The starting design is an 85-residue helical minibinder that lays its third and fourth helices against TsaE, a tRNA threonylcarbamoyladenosine biosynthesis protein from Gammaproteobacteria.

Target sequence: MPATLELTLDTPESQMDFGAHLARALKPPCVIFLEGDLGTGKTTLTRGILRGLGHSGVVRSPTYTLVEPYALNDLELYHFDLYRLGDPEELDYLGPRDLLGKAAVWVIEWPERGAGFLPKPDLRIQLVHLDVGRRLTLNALSPSGQTLLADVISVSDVSAQHLRADT

Starting binder: GVDEYEAEFKRLLADHDYDGLKRLIAEFARYAARIGLDRVAYSASAAHEDLVFDLADGDDLDDDEERAREEMELVFNEAREKLAQ

Predicted structure:
Amino acid sequence: MPATLELTLDTPESQMDFGAHLARALKPPCVIFLEGDLGTGKTTLTRGILRGLGHSGVVRSPTYTLVEPYALNDLELYHFDLYRLGDPEELDYLGPRDLLGKAAVWVIEWPERGAGFLPKPDLRIQLVHLDVGRRLTLNALSPSGQTLLADVISVSDVSAQHLRADT
Amino acid sequence: GVDEYEAEFKRLLADHDYDGLKRLIAEFARYAARIGLDRVAYSASAAHEDLVFDLADGDDLDDDEERAREEMELVFNEAREKLAQ
């Protein structure tokens, strides 16, 4: 069962497209951590996910509000940007009890800023700058994350991907 | 300072100078970083990325302008508050 998927995406458009592809496999509840430096395309990937789930409107990183909810057909998605989070305990003031335990999809940018106050991730996506494009490394961190990765691989023709069994 | 950046932002917005808006916001993000306002610089950089994406899409430029104005108003207000402290 796949635990890691690695791929290279050359353009913002390809990141959008991969996000939409990933969205086809998403089933709530699902917690996704997006890790990467500024400009690696975390928000672009999130735009792709939201578009794949049927959202047609504007997607922006919620830098001042820390969280932006999206009501989609049969699920809710919460997009977090925690860069501006001071003390991780501040997440308790955002109403985390109302968000925790909901059958929803969580997409969290800068999750390390909230360490200790976030739900366990099902999937961690690390984005790294390359000379051309970005490298994305997806790590499944739960059984449902492993199913998600398996579904992503089975539907896509990803010839450059690196697959390995997690031990 | 911040007031001068905001005045220029408003002028560029009124002129519908989208290339100028993108350049100014990026310049402000660098300015904020240089004077130690890292969170303001991050939010300005995010506003810049949002505007670049919105304008490349090319739809409904009036809405794109309004969203950029709303985002940058928050950015400029925070910068002034931090500098007044």

On helix 3, the binder's Tyr42 sits among target Leu38, Thr63, Asp81, Tyr83 and Trp110, while its Asp50 and Asp54 pair with target Arg47 and Arg60. Helix 4 rests against target Arg60 and Tyr64. All structures and outcomes here are computed predictions, and none has been checked by experiment.

Each mutant is built on, and compared with, the best design so far, called the parent. Substitutions are always in the binder.

## Positions 39 and 53

Problem: What happens on changing arginine 39 to methionine and phenylalanine 53 to tyrosine?

Solution: Predicted binding is unchanged, and the parent stays. On helix 3, Met39 keeps the packing and backbone hydrogen bond with target Arg84. Tyr53 still lies against target Met16 and Arg47 and also reaches Pro12 and Thr44, with no net benefit.

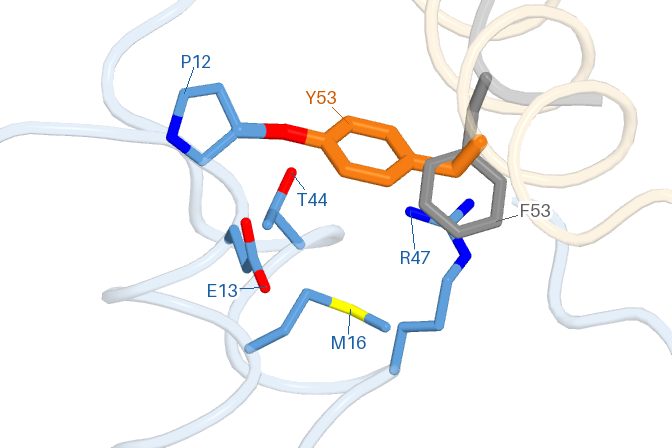
Phenylalanine 53 to tyrosine, with the old side chain gray, the new one orange, and target residues including Met16 and Arg47 blue. Dashes in these pictures mark polar contacts in a single prediction; the discussion ignores those that don't recur across predictions.

## Position 54

Problem: Does changing aspartate 54 to asparagine matter?

Solution: Predicted binding holds level, so the substitution is set aside. This helix 3 position gives up its salt bridge to target Arg60 and only grazes Arg47, suggesting that the bridge is dispensable.

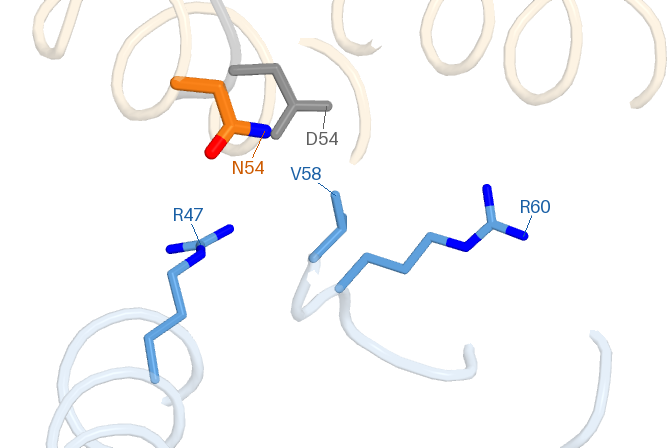
Aspartate 54 to asparagine, near target Arg47, Val58 and Arg60.

## Positions 39 and 57

Problem: How about arginine 39 to leucine with aspartate 57 to glutamate?

Solution: Predicted binding is improved, and this mutant becomes the parent. Leu39 retains the contacts with target Arg84 and adds packing against Tyr83. Farther along helix 3, Asp57 had no stable partner, whereas the longer Glu57 forms a salt bridge with target Arg51. Either substitution could explain the gain, which comes despite binder Val75 and Glu78 losing their packing against target Tyr64.

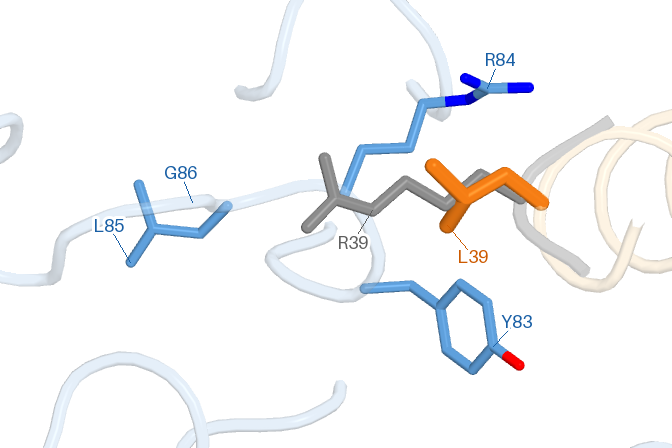
Arginine 39 to leucine, beside target Tyr83 and Arg84.

## Positions 54 and 67

Problem: What does aspartate 54 to asparagine do alongside arginine 67 to methionine?

Solution: The pair gives a large predicted gain, and both carry forward. Asn54 now rests on target Val58 and hydrogen-bonds to the backbone of target Val59. On helix 4, Arg67 held a positive charge close to target Arg60, while Met67 packs there uncharged. That target arginine also switches its salt bridge from binder Glu71 to Glu70. Since Asn54 alone was neutral earlier, relief of repulsion is a plausible cause, though the substitutions may cooperate.

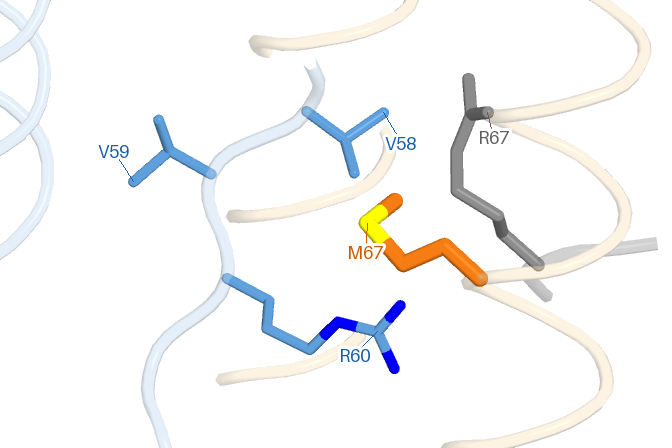
Arginine 67 to methionine, with target Val58, Val59 and Arg60.

## Positions 42 and 54

Problem: What follows from tyrosine 42 to arginine plus asparagine 54 to aspartate?

Solution: Predicted binding is sharply reduced, and the parent stands. The mutant cannot be placed reliably on the target, so its contacts are unknown. Earlier designs tolerate Asp54, which casts suspicion on losing Tyr42, with its ring packing and hydrogen bonds to target Asp81 and Trp110.

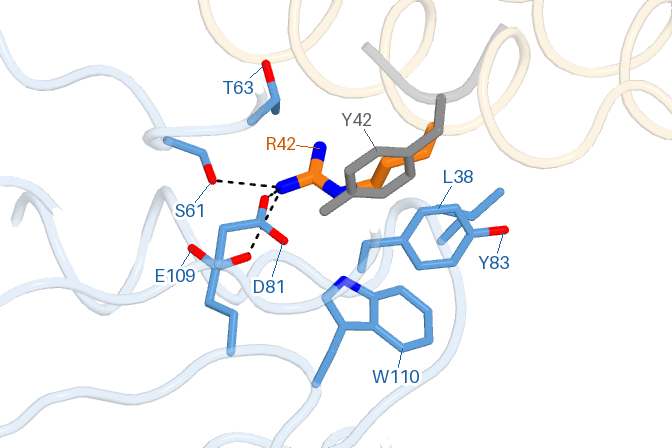
Tyrosine 42 to arginine, among target Leu38, Asp81, Tyr83 and Trp110.

## Position 59

Problem: What is the effect of aspartate 59 to valine, in the loop after helix 3?

Solution: Predicted binding is unchanged, and the valine is not kept. Asp59 has no lasting target contact here, and its replacement merely brushes target Ser56. A new hydrogen bond from binder Glu49 to target Thr44 brings no evident advantage.

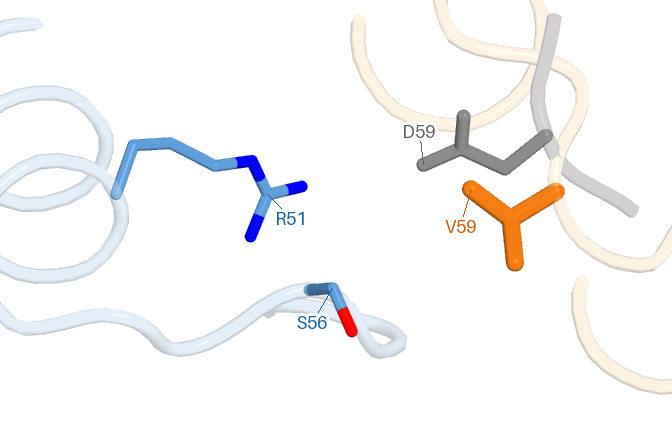
Aspartate 59 to valine, near target Arg51 and Ser56.

## Positions 39 and 42

Problem: How does leucine 39 to arginine fare with tyrosine 42 to arginine?

Solution: This is a far poorer predicted binder, and it is dropped. No dependable binding arrangement emerges. Both original side chains lay against target Tyr83, and although arginine could in principle pair with target Asp81, both Arg42 mutants suggest that it cannot stand in for the ring.

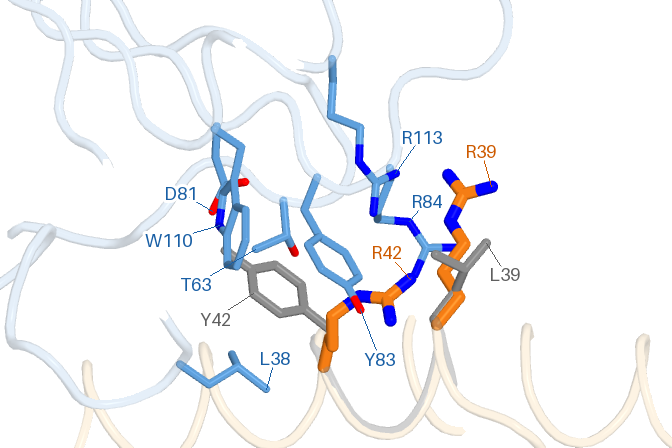
Leucine 39 to arginine and tyrosine 42 to arginine, overlaid on the parent's pose near target Asp81, Tyr83, Arg84 and Trp110.

## Positions 43 and 54

Problem: What about serine 43 to tyrosine and asparagine 54 to isoleucine?

Solution: The predicted loss is large, and neither is retained. In the parent, Ser43 on helix 3 hydrogen-bonds to target Thr63 and Arg84, and Asn54 to the target backbone. Tyrosine may be too bulky for the first site, and isoleucine's side chain cannot hydrogen-bond at the second. With the mutant's placement uncertain, both ideas remain inferences.

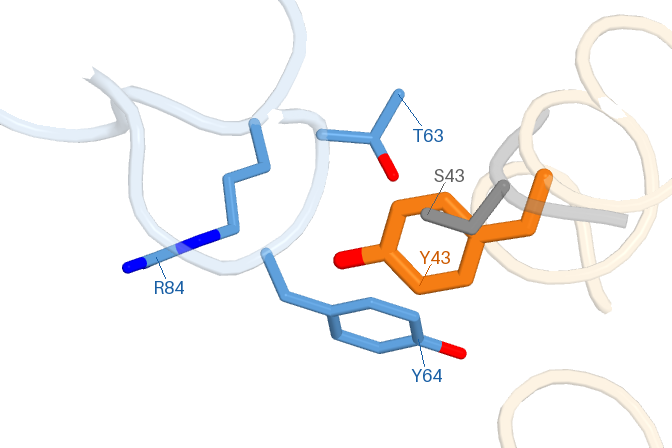
Serine 43 to tyrosine, beside target Thr63, Tyr64 and Arg84.

## Position 64

Problem: Does aspartate 64 to isoleucine, on helix 4, make a difference?

Solution: The mutant is a better predicted binder and becomes the parent. Both side chains only skim target Val58. Elsewhere, binder Asp59 settles against that valine, and binder Phe53 loses a contact with target Pro12. These small shifts do not clearly explain the gain.

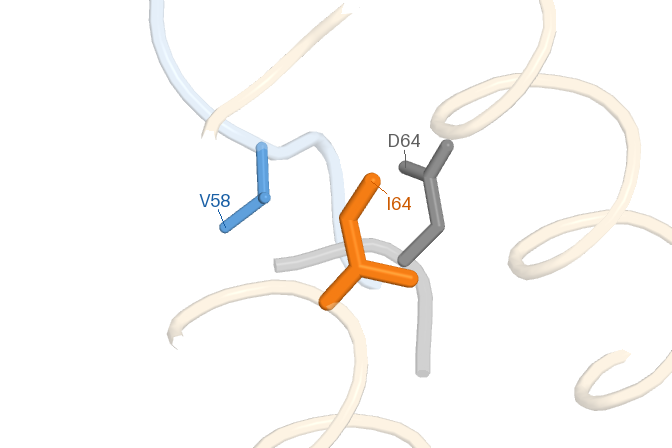
Aspartate 64 to isoleucine, near target Val58.

## Positions 42 and 71

Problem: What comes of tyrosine 42 to tryptophan with glutamate 71 to glutamine?

Solution: Predicted binding is greatly reduced, so the parent remains. Trp42 still packs at the site but lacks tyrosine's hydrogen bonds to target Asp81 and Trp110 and its contact with Leu38. Binder Ser43 also loses its bond to target Thr63. Position 71, on helix 4, hardly meets the target in either form, making tryptophan the likelier cause.

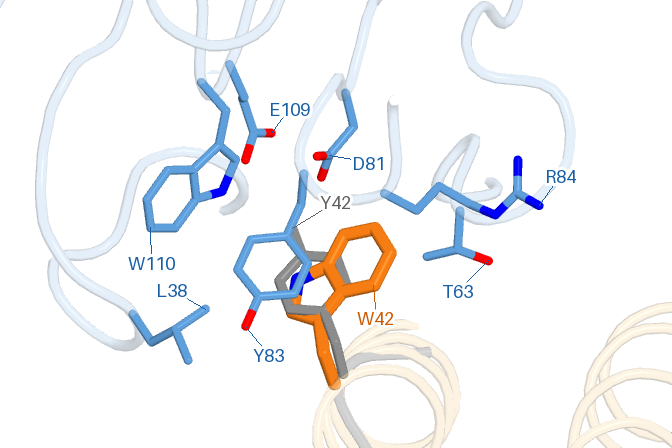
Tyrosine 42 to tryptophan, among target Thr63, Asp81, Tyr83 and Trp110.

## Positions 54 and 57

Problem: How do asparagine 54 to valine and glutamate 57 to aspartate compare with the parent?

Solution: They bring a predicted loss and are discarded. Val54 still touches target Val58 but drops the hydrogen bond to the target's Val59 backbone. The shorter Asp57 keeps the salt bridge to target Arg51 but no longer packs against it. Either change may contribute.

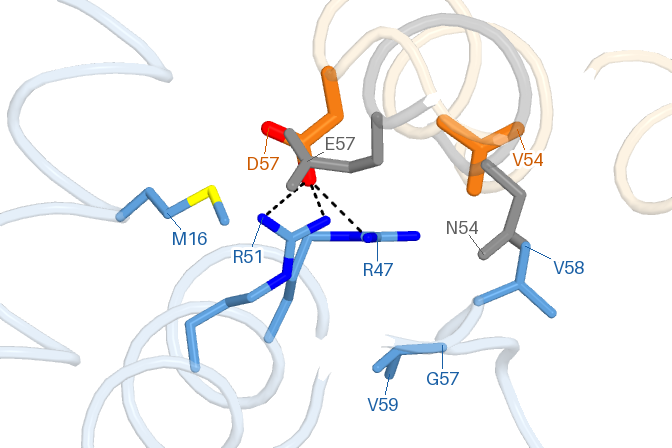
Asparagine 54 to valine and glutamate 57 to aspartate, with target Arg51, Val58 and Val59.

## Position 45

Problem: What does serine 45 to alanine do?

Solution: Predicted binding stays about the same, and serine remains. Neither residue makes a consistent target contact from this helix 3 position, so the hydroxyl appears to matter little.

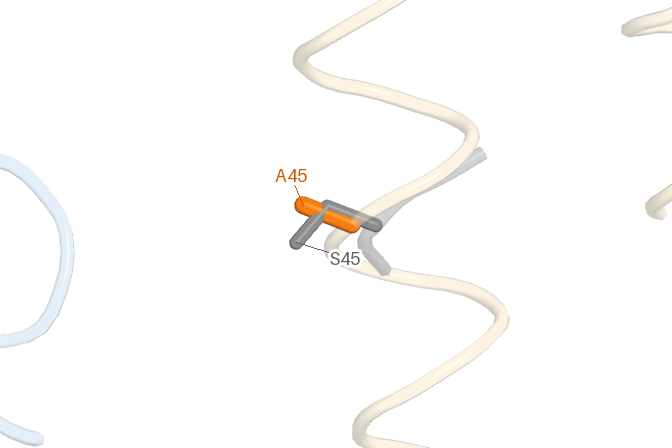
Serine 45 to alanine, with no target residue close enough to draw.

## Positions 54 and 74

Problem: What happens with asparagine 54 to tyrosine and leucine 74 to phenylalanine?

Solution: The result is a much poorer predicted binder, which is not carried forward. Tyr54 keeps asparagine's contacts and adds a hydrogen bond to target Arg47. On helix 4, Phe74 still lies against target Tyr64 but loses the backbone hydrogen bond to it. Hydrogen bonds also vanish from binder Leu39 and Ser43 to target Arg84, and from binder Asp50 to the target's Ser61 backbone. The larger rings may nudge the whole interface out of alignment.

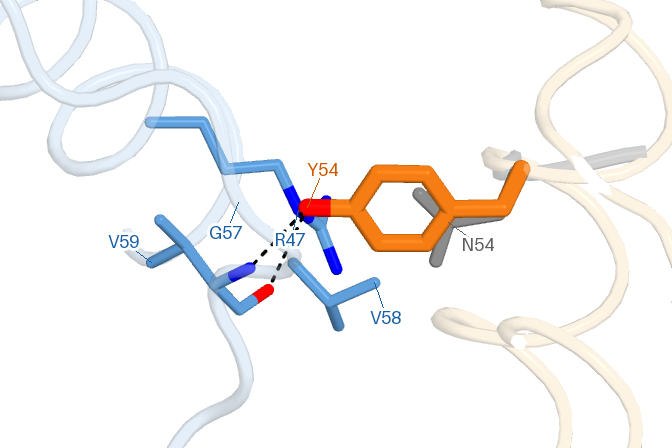
Asparagine 54 to tyrosine, with the parent overlaid on the mutant's pose near target Arg47, Val58 and Val59.

## Positions 49 and 59

Problem: How does glutamate 49 to glycine combine with aspartate 59 to valine?

Solution: Predicted binding is improved, giving a new parent. Position 49, on helix 3, makes only glancing contact before and after. Binder position 59 trades a salt bridge with target Arg51 for packing on Gly57, while staying against Val58. Valine was neutral before Ile64 arrived, so the gain could reflect its new surroundings, Gly49, or both.

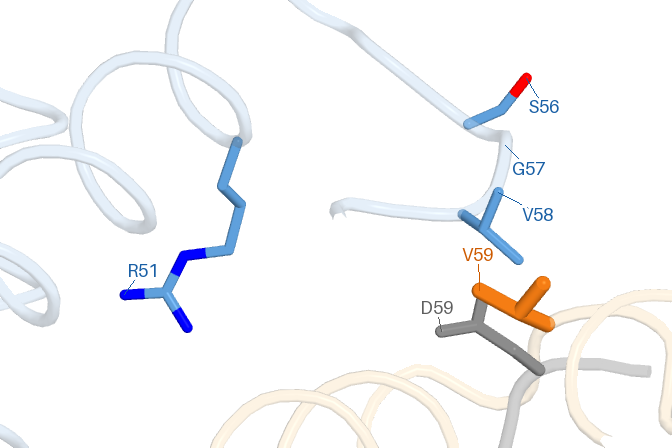
Aspartate 59 to valine, beside target Arg51, Gly57 and Val58.

## Positions 53 and 74

Problem: What results from phenylalanine 53 to tyrosine plus leucine 74 to methionine?

Solution: Predicted binding is unchanged, and the parent is kept. Either ring at 53 rests on target Met16, Arg47 and Val59. Met74 preserves the packing against target Tyr64 and adds a backbone hydrogen bond, without a net gain.

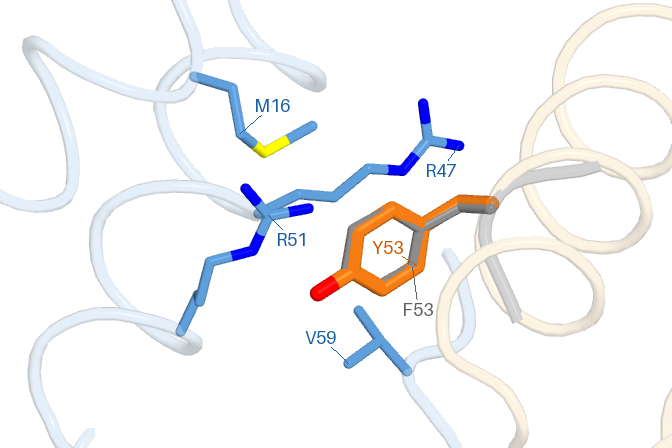
Phenylalanine 53 to tyrosine, near target Met16, Arg47 and Val59.

## What TsaE wants from a binder

The best design is a far better predicted binder than the start and has a confidently modelled interface. It carries Leu39, Gly49, Asn54, Glu57, Val59, Ile64 and Met67.

Final binder: GVDEYEAEFKRLLADHDYDGLKRLIAEFARYAARIGLDLVAYSASAAHGDLVFNLAEGVDLDDIEEMAREEMELVFNEAREKLAQ

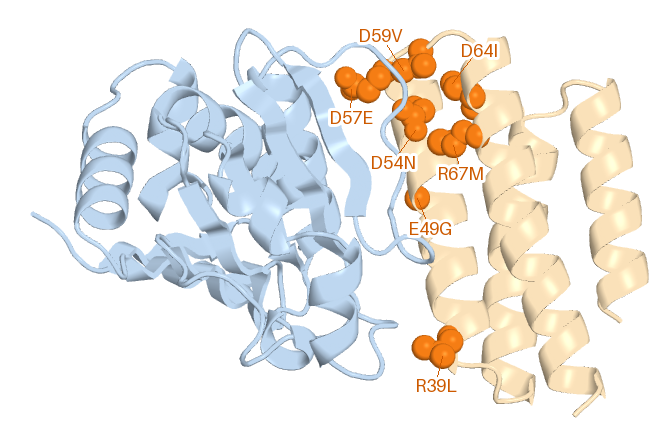
The final complex, with the target pale blue, the binder pale orange, and side chains that differ from the start as orange spheres.

The predictions favor an interface built around helix 3. Binder Tyr42 combines ring packing with hydrogen bonds to target Asp81 and Trp110, and the small Ser43 bonds to target Thr63 and Arg84. Acidic side chains at binder positions 50, 57, 70 and 78 meet target Arg47, Arg51, Arg60 and Arg84, respectively, while asparagine at 54 reaches the target backbone.

Around these polar contacts, the favored side chains are nonpolar: leucine at 39 against target Tyr83, valine at 59 and methionine at 67 against target Val58, and isoleucine nearby at 64. Phenylalanine or tyrosine appears to serve at 53, and leucine or methionine at 74.

The predictions argue against replacing binder Tyr42, placing positive charge beside target Arg60, or putting bulky rings at binder positions 43, 54 and 74, although each warning rests on mutants with paired substitutions.